Q: The target is a WG repeat-containing protein from Erysipelotrichia, possibly just one domain of it.

Target sequence: MQIVECFGKNVFVGKQMVGYIDREGIFINRKKFADITPEGVISRDNIEVGYVDEDGYIIVRDIEVGYIDTDNNFVFYPGNDF

Starting antibody Fv, numbered sequentially along each chain: VH: EVQLVESGGGLIQPGGSLRLSCAASGLTISKKVMSWVRQAPGKGLEWVSVIIGEDQSYYADSVKGRFTISRDNSKNTLYLQMNSLRAEDTAVYYCARLRPPRASWGQGTLVTVSS VL: DIQMTQSPSSLSASVGDRVTITCQASQDISDYLNWYQQKPGKAPKLLIYDATSLQTGVPSRFSGSGSGTDFTFTISSLQPEDIATYYCQQEYYYPATFGQGTRLEIK

Predicted starting complex, target first:
Amino acid sequence: MQIVECFGKNVFVGKQMVGYIDREGIFINRKKFADITPEGVISRDNIEVGYVDEDGYIIVRDIEVGYIDTDNNFVFYPGNDF
Amino acid sequence: EVQLVESGGGLIQPGGSLRLSCAASGLTISKKVMSWVRQAPGKGLEWVSVIIGEDQSYYADSVKGRFTISRDNSKNTLYLQMNSLRAEDTAVYYCARLRPPRASWGQGTLVTVSS
Amino acid sequence: DIQMTQSPSSLSASVGDRVTITCQASQDISDYLNWYQQKPGKAPKLLIYDATSLQTGVPSRFSGSGSGTDFTFTISSLQPEDIATYYCQQEYYYPATFGQGTRLEIK
């Protein structure tokens, strides 16, 4: 399908850098938020909770919560409890 | 590349009902944040409604209980069901994605509520 | 609901002038404020998002600043094609309210 090249990239809420992504997961405020696969599947405790869709949006628990920017960083909208 | 095309506007008497449609292309609207915004003739922009996820929706107080936002994912189409219409609902209604940086607006459809 | 108060409501300026429009939110909205341009008979067009970020394809004479409750939109050198109504809009809370608009004319 698609490959999400996000390892080594950052996590933002709006313009504020709040975390990073590596092979061990997506980290927000120094705490692991989730795992992510190269295909963009997002999981917590081995259960799929979200994904990066074909349009480059981040869907968590069936809600659009953000997007992948042009540098492949994850950008989350404000007001989400992640 | 995202295109939003509204339809279903027209002239209706007070108390009547209309359903507006917004056909989307260049974006799959399932689970996406989608909004309706209206503009009365000669007036400013007024946020009307948003749908989030499958069934979460929010409404401006002026339309709450009378308007219902919904979508049909198989047709990639957003709807606004408008009931108990009043003269003050007269406006151009825009279908919109308001979330930056990829905000997109349709060209609008006119609803006129007049006896 | 968050009230968004724009100033001024209307403005007349000459080509080449620096134009400033302000927007005040009734509560802290961080930097989640957008600026739109709307020309007569057209849908609004996003110019600035997240207070300061210039939308792709928007001329560099447009800029935004501020955070929290007080925001400013600036046209550094007014051009004839900038005749429009300008709106601020917050996206921190629902409903995602708009300011009342500022009508800008050349003269």

A: All structures and binding effects here are inferred by computation, not observed.

Q: The first step changes heavy lysine 32 to isoleucine, glutamine 56 to tyrosine and arginine 99 to leucine. What happens?

A: Predicted affinity falls sharply, so the starting design stays. The variant cannot be placed reliably on the target. Heavy Lys32, in CDR-H1, normally forms salt bridges with target Asp53 and Asp55, while heavy Arg99 rests against target Tyr77 and heavy Gln56 grazes target Ile63. Losing those bridges is a plausible cause, but the three substitutions cannot be separated.

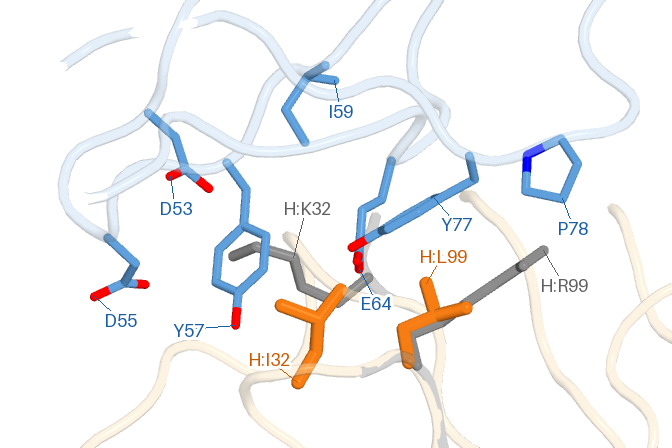
Heavy lysine 32 to isoleucine and arginine 99 to leucine, overlaid on the earlier pose near target Asp53, Asp55 and Tyr77, with old side chains gray, new ones orange and target residues blue. The close-ups each come from a single predicted structure, whose polar contacts are dashed; the text counts only contacts that most of the models share.

Q: What about light tyrosine 32 to serine, in CDR-L1?

A: This is a much better predicted binder and becomes the best design so far. Tyrosine lies against target Gly14 and Pro78, whereas serine only brushes Pro78. Light Asp31 gains a hydrogen bond to the target Lys15 backbone and light Tyr92 reaches target Gly79, although heavy Lys31 loses a backbone bond to target Glu64. Removing the ring may let neighboring residues settle closer.

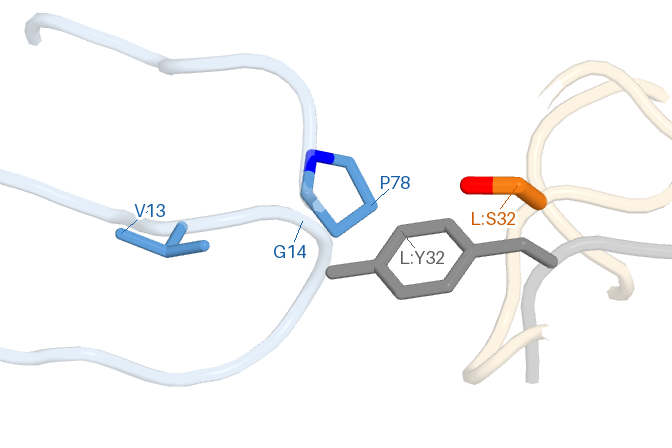
Light tyrosine 32 to serine, with target Gly14 and Pro78.

Q: And heavy proline 100 to valine, in CDR-H3?

A: It is predicted to be neutral and is not kept. Proline sits against target Tyr77, while valine only skims Tyr67 and Tyr77. Gains and losses elsewhere appear to cancel.

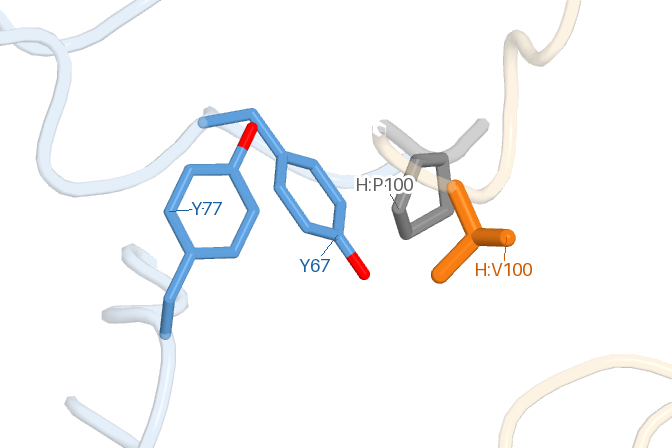
Heavy proline 100 to valine, with target Tyr67 and Tyr77.

Q: How does heavy arginine 99 to lysine fare?

A: Predicted affinity rises, and lysine is carried forward. Both side chains are positive and lean on target Tyr77. Light Asp31 newly touches target Gly14, but the contacts do not clearly explain the gain.

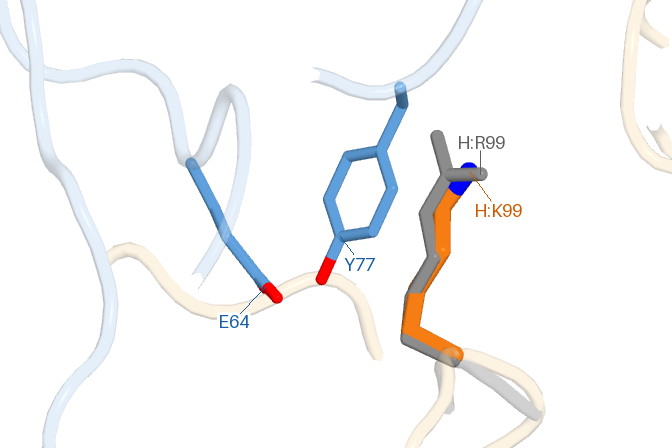
Heavy arginine 99 to lysine, with target Glu64 and Tyr77.

Q: What does heavy leucine 27 to phenylalanine do?

A: It is predicted to impair binding, so leucine stays. Leucine nestles against target Asp55 and Tyr57, but phenylalanine hardly reaches Asp55. Heavy Pro100 also loses its hold on target Tyr77. The rigid ring probably fits this spot less well.

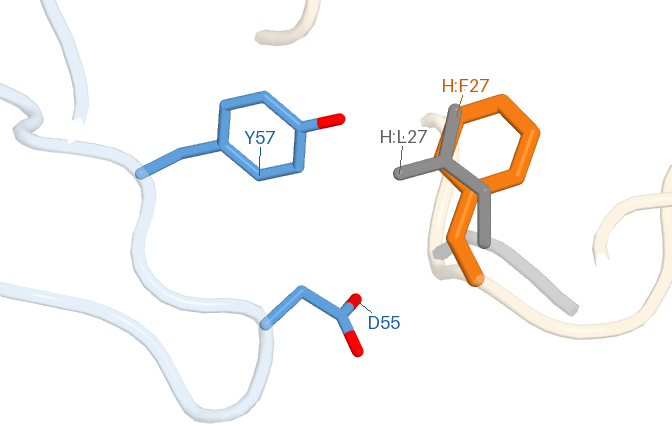
Heavy leucine 27 to phenylalanine, with target Asp55 and Tyr57.

Q: Next come heavy valine 33 to isoleucine, light threonine 52 to aspartate and light proline 95 to glutamate.

A: The variant is superior by the score, and all three are kept. Light Asp52, in CDR-L2, turns a glancing contact with target Lys15 into a salt bridge. Heavy Ile33 retains valine's packing and backbone hydrogen bond with target Glu64, and light position 95 has no lasting target contact either way. The new charge pair may contribute, though it is not tested alone.

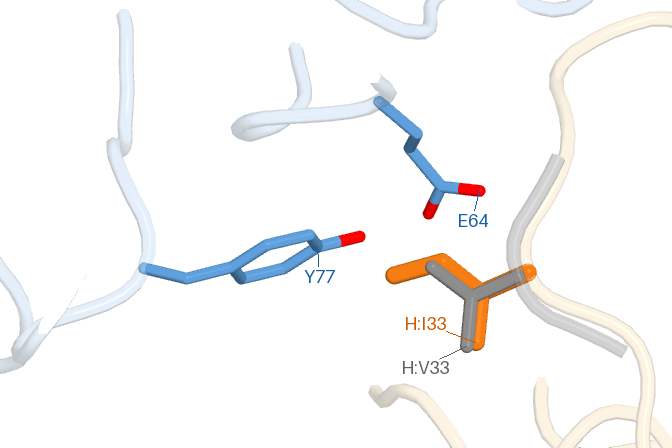
Heavy valine 33 to isoleucine, with target Glu64 and Tyr77.

Q: What about heavy proline 101 to methionine, with light tyrosine 92 to histidine and tyrosine 94 to leucine?

A: Predicted affinity holds steady, and none is adopted. Methionine extends beyond target Tyr67 to Asp69 and Thr70. Light His92 covers target Pro78 and Gly79 as tyrosine does, and light position 94 remains peripheral. The wider reach brings no net benefit in this combination.

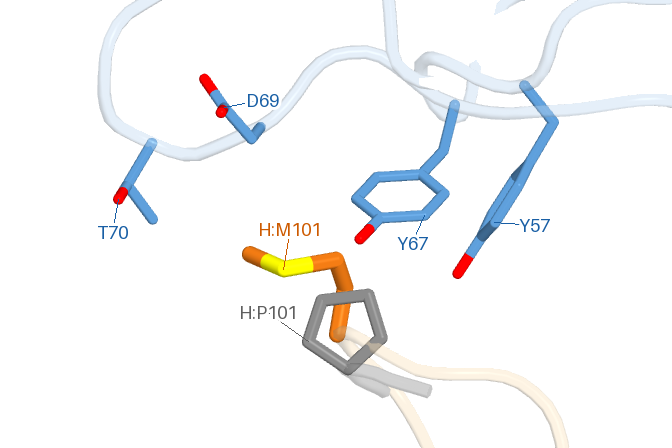
Heavy proline 101 to methionine, with target Tyr67, Asp69 and Thr70.

Q: And heavy threonine 28 to serine?

A: The substitution is predicted to be neutral, so threonine remains. Serine keeps the backbone hydrogen bond to target Asp55 but drops the bond to target Glu54, suggesting that the latter adds little.

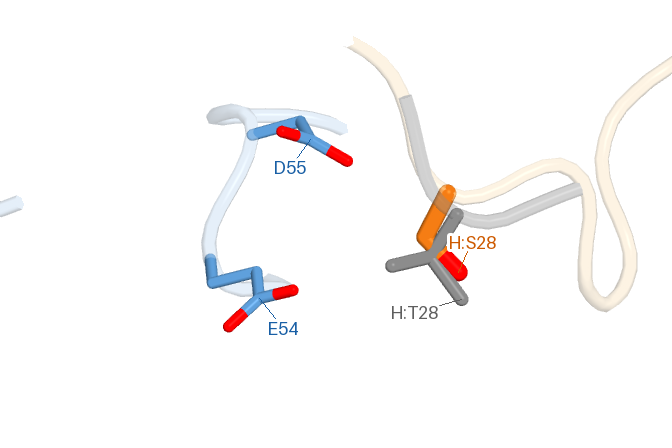
Heavy threonine 28 to serine, with target Glu54 and Asp55.

Q: This step changes light serine 53 to threonine, glutamate 91 to histidine and tyrosine 92 to phenylalanine.

A: Together they are predicted to improve binding, giving a new best design so far. Light Thr53 preserves the hydrogen bond to target Lys15, light Phe92 still covers target Pro78 and Gly79, and light position 91 makes no persistent target contact. Heavy Pro100 and Pro101 gain packing against target Tyr57, Tyr67 and Tyr77. Removing a negative charge may also suit this acidic target, but no single substitution can be credited.

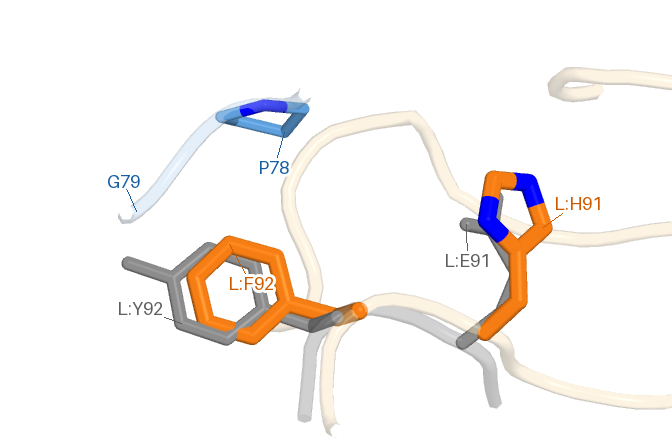
Light tyrosine 92 to phenylalanine and glutamate 91 to histidine, with target Pro78 and Gly79.

Q: Does heavy glycine 26 to histidine matter?

A: The two are level by the score, and glycine stays. Either residue only grazes target Asp55, so the added ring seems to find little to grip.

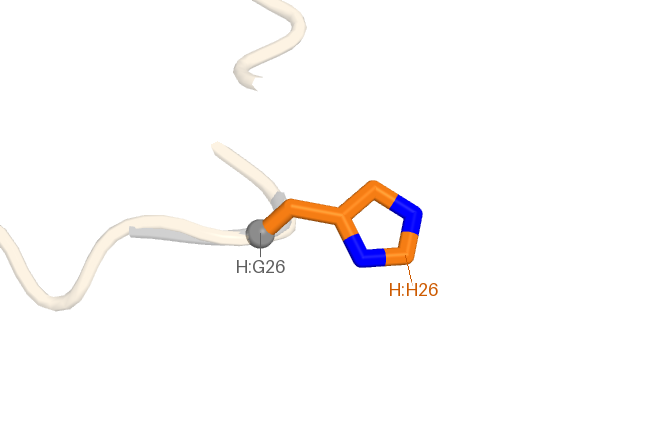
Heavy glycine 26 to histidine, with no target residue near enough to show.

Q: What about heavy glycine 53 to arginine, in CDR-H2?

A: Predicted affinity is essentially unchanged, so it is set aside. Glycine lies just within reach of target Asp62 and Ile63, while arginine packs against Ile63 and hydrogen-bonds to the target Arg61 backbone. The cost of ordering a long side chain may offset these contacts.

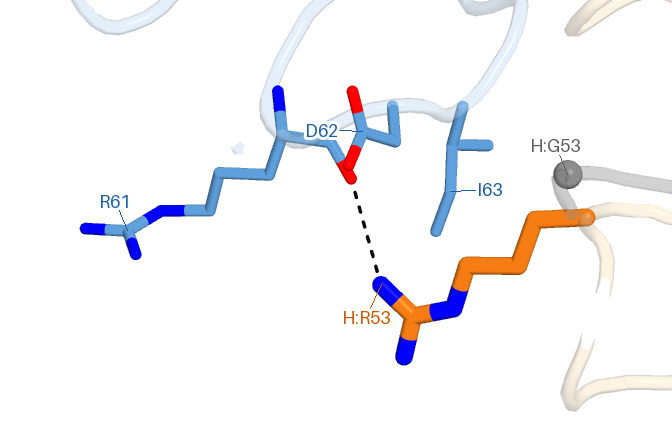
Heavy glycine 53 to arginine, with target Arg61, Asp62 and Ile63.

Q: Now take heavy lysine 32 to arginine, isoleucine 33 to histidine and lysine 99 to tryptophan.

A: This is a poorer predicted binder and is dropped. Heavy Arg32 keeps the salt bridge to target Asp53 but trades Asp55 for Glu64. Heavy His33 adds a hydrogen bond to that glutamate's backbone, and heavy Trp99 still meets target Tyr77. Heavy Leu27 and Arg102 also let go of target Asp55, so the larger side chains may together disturb that patch.

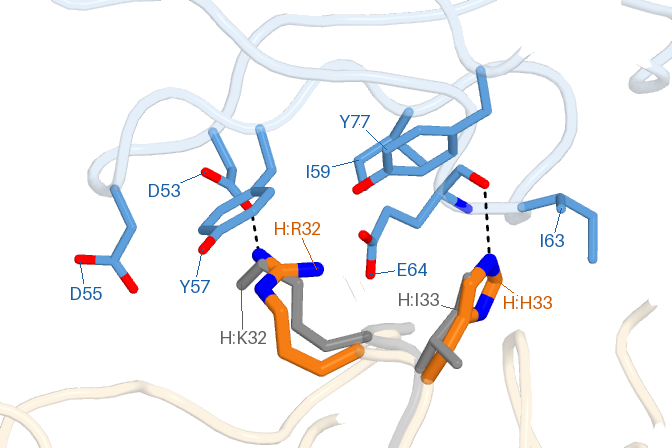
Heavy lysine 32 to arginine and isoleucine 33 to histidine, with target Asp53, Asp55 and Glu64.

Q: And heavy lysine 32 to asparagine and proline 101 to methionine, with light phenylalanine 92 to leucine?

A: The set is predicted to be strongly deleterious and is discarded. No dependable pose emerges. Asparagine cannot form lysine's salt bridges, while the other substitutions alter residues lying against target Tyr57, Tyr67, Pro78 and Gly79. Heavy Met101 is tolerated in an earlier combination, which casts suspicion on the lost charge without proving it.

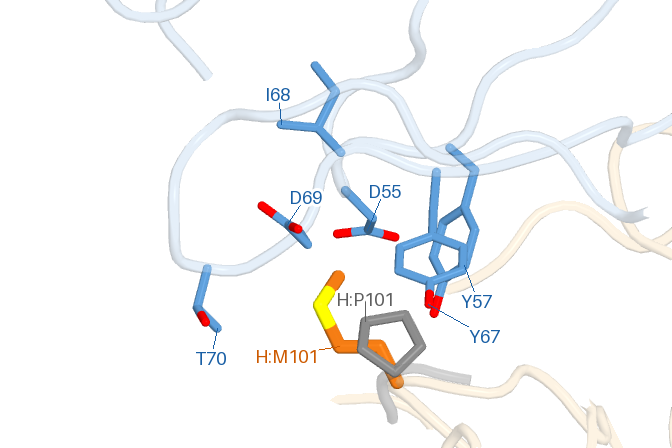
Heavy proline 101 to methionine, with target Tyr57, Tyr67, Asp69 and Thr70.

Q: What follows from heavy lysine 32 to aspartate, with light aspartate 50 to serine and aspartate 52 to histidine?

A: The result is far inferior by the score and is not kept. Its placement is too uncertain to assign contacts. Heavy Asp32 would put a negative charge beside target Asp53 and Asp55, and the light substitutions remove two acidic residues that engage target Lys15. Either could hurt.

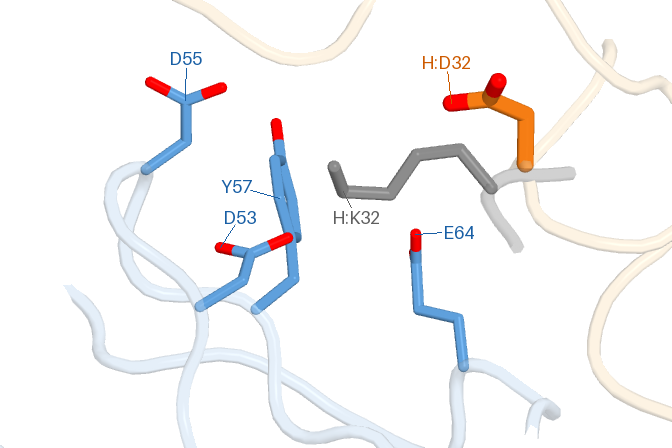
Heavy lysine 32 to aspartate, with target Asp53, Asp55, Tyr57 and Glu64.

Q: How about heavy leucine 27 to arginine?

A: Predicted affinity falls, and leucine is retained. Arginine forms salt bridges with target Glu54 and Asp55 but gives up target Tyr57. Heavy Thr28 loses its hydrogen bonds to those acids, and heavy Lys32 its bridge to Asp55. The new pairs seem to displace existing ones, and like phenylalanine, arginine fails to reproduce leucine's fit.

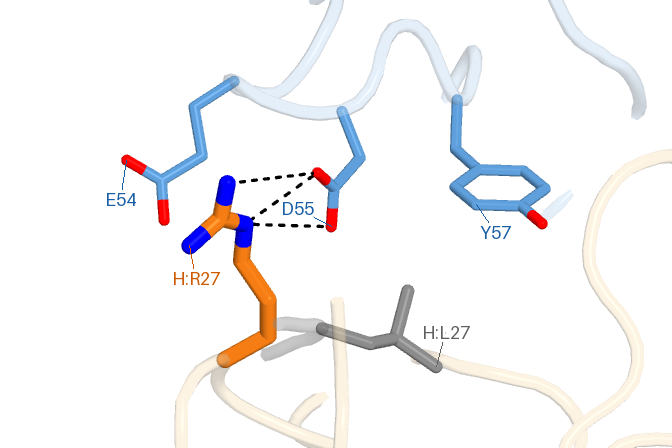
Heavy leucine 27 to arginine, with target Glu54, Asp55 and Tyr57.

Q: And heavy threonine 28 to glutamate?

A: It is predicted to be neutral, and threonine stays. Glutamate loses the bond to target Glu54 and brings a like charge near target Asp55, yet the backbone bond to Asp55 survives. As with serine, the main chain seems to be what counts.

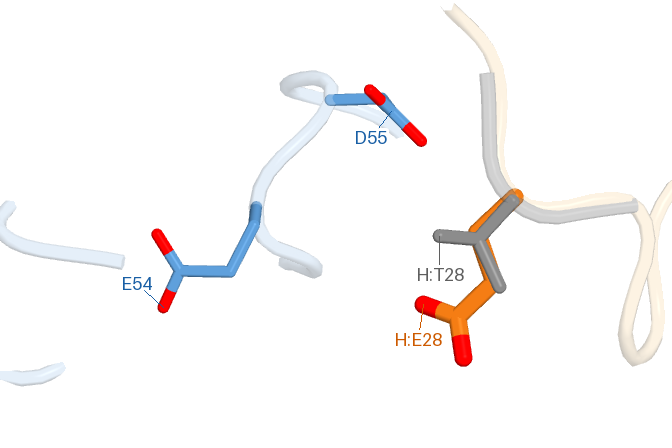
Heavy threonine 28 to glutamate, with target Glu54 and Asp55.

Q: Which design is best overall?

A: The one from step nine, a much better predicted binder than the start, with a confidently modelled interface. It carries heavy Ile33 and Lys99, plus light Ser32, Asp52, Thr53, His91, Phe92 and Glu95.

Its sequence: VH: EVQLVESGGGLIQPGGSLRLSCAASGLTISKKIMSWVRQAPGKGLEWVSVIIGEDQSYYADSVKGRFTISRDNSKNTLYLQMNSLRAEDTAVYYCARLKPPRASWGQGTLVTVSS VL: DIQMTQSPSSLSASVGDRVTITCQASQDISDSLNWYQQKPGKAPKLLIYDADTLQTGVPSRFSGSGSGTDFTFTISSLQPEDIATYYCQQHFYYEATFGQGTRLEIK

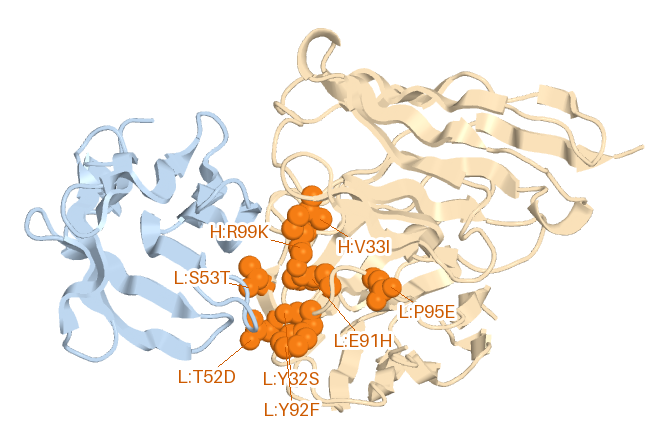
The whole final complex, with the target pale blue, the binder pale orange and side chains that differ from the start as orange spheres.

Q: What does this target want from a binder?

A: The predictions favor positive side chains facing its acidic residues: heavy Lys32 at target Asp53 and Asp55, heavy Lys31 at target Asp62, and heavy Arg97 at target Glu64. Heavy positions 28 and 33 supply backbone hydrogen bonds. Target Tyr57, Tyr67 and Tyr77 offer packing surfaces for heavy Leu27, Lys99, Pro100 and Pro101.

On the light chain, the favored arrangement is a small residue at 32, a ring at 92 over target Pro78 and Gly79, and acidic or hydroxyl-bearing residues at 50, 52 and 53 around target Lys15.

The predictions argue against tyrosine at light 32 and phenylalanine or arginine at heavy 27. They also discourage replacing heavy Lys32, especially removing its positive charge, although every such variant carries other substitutions too.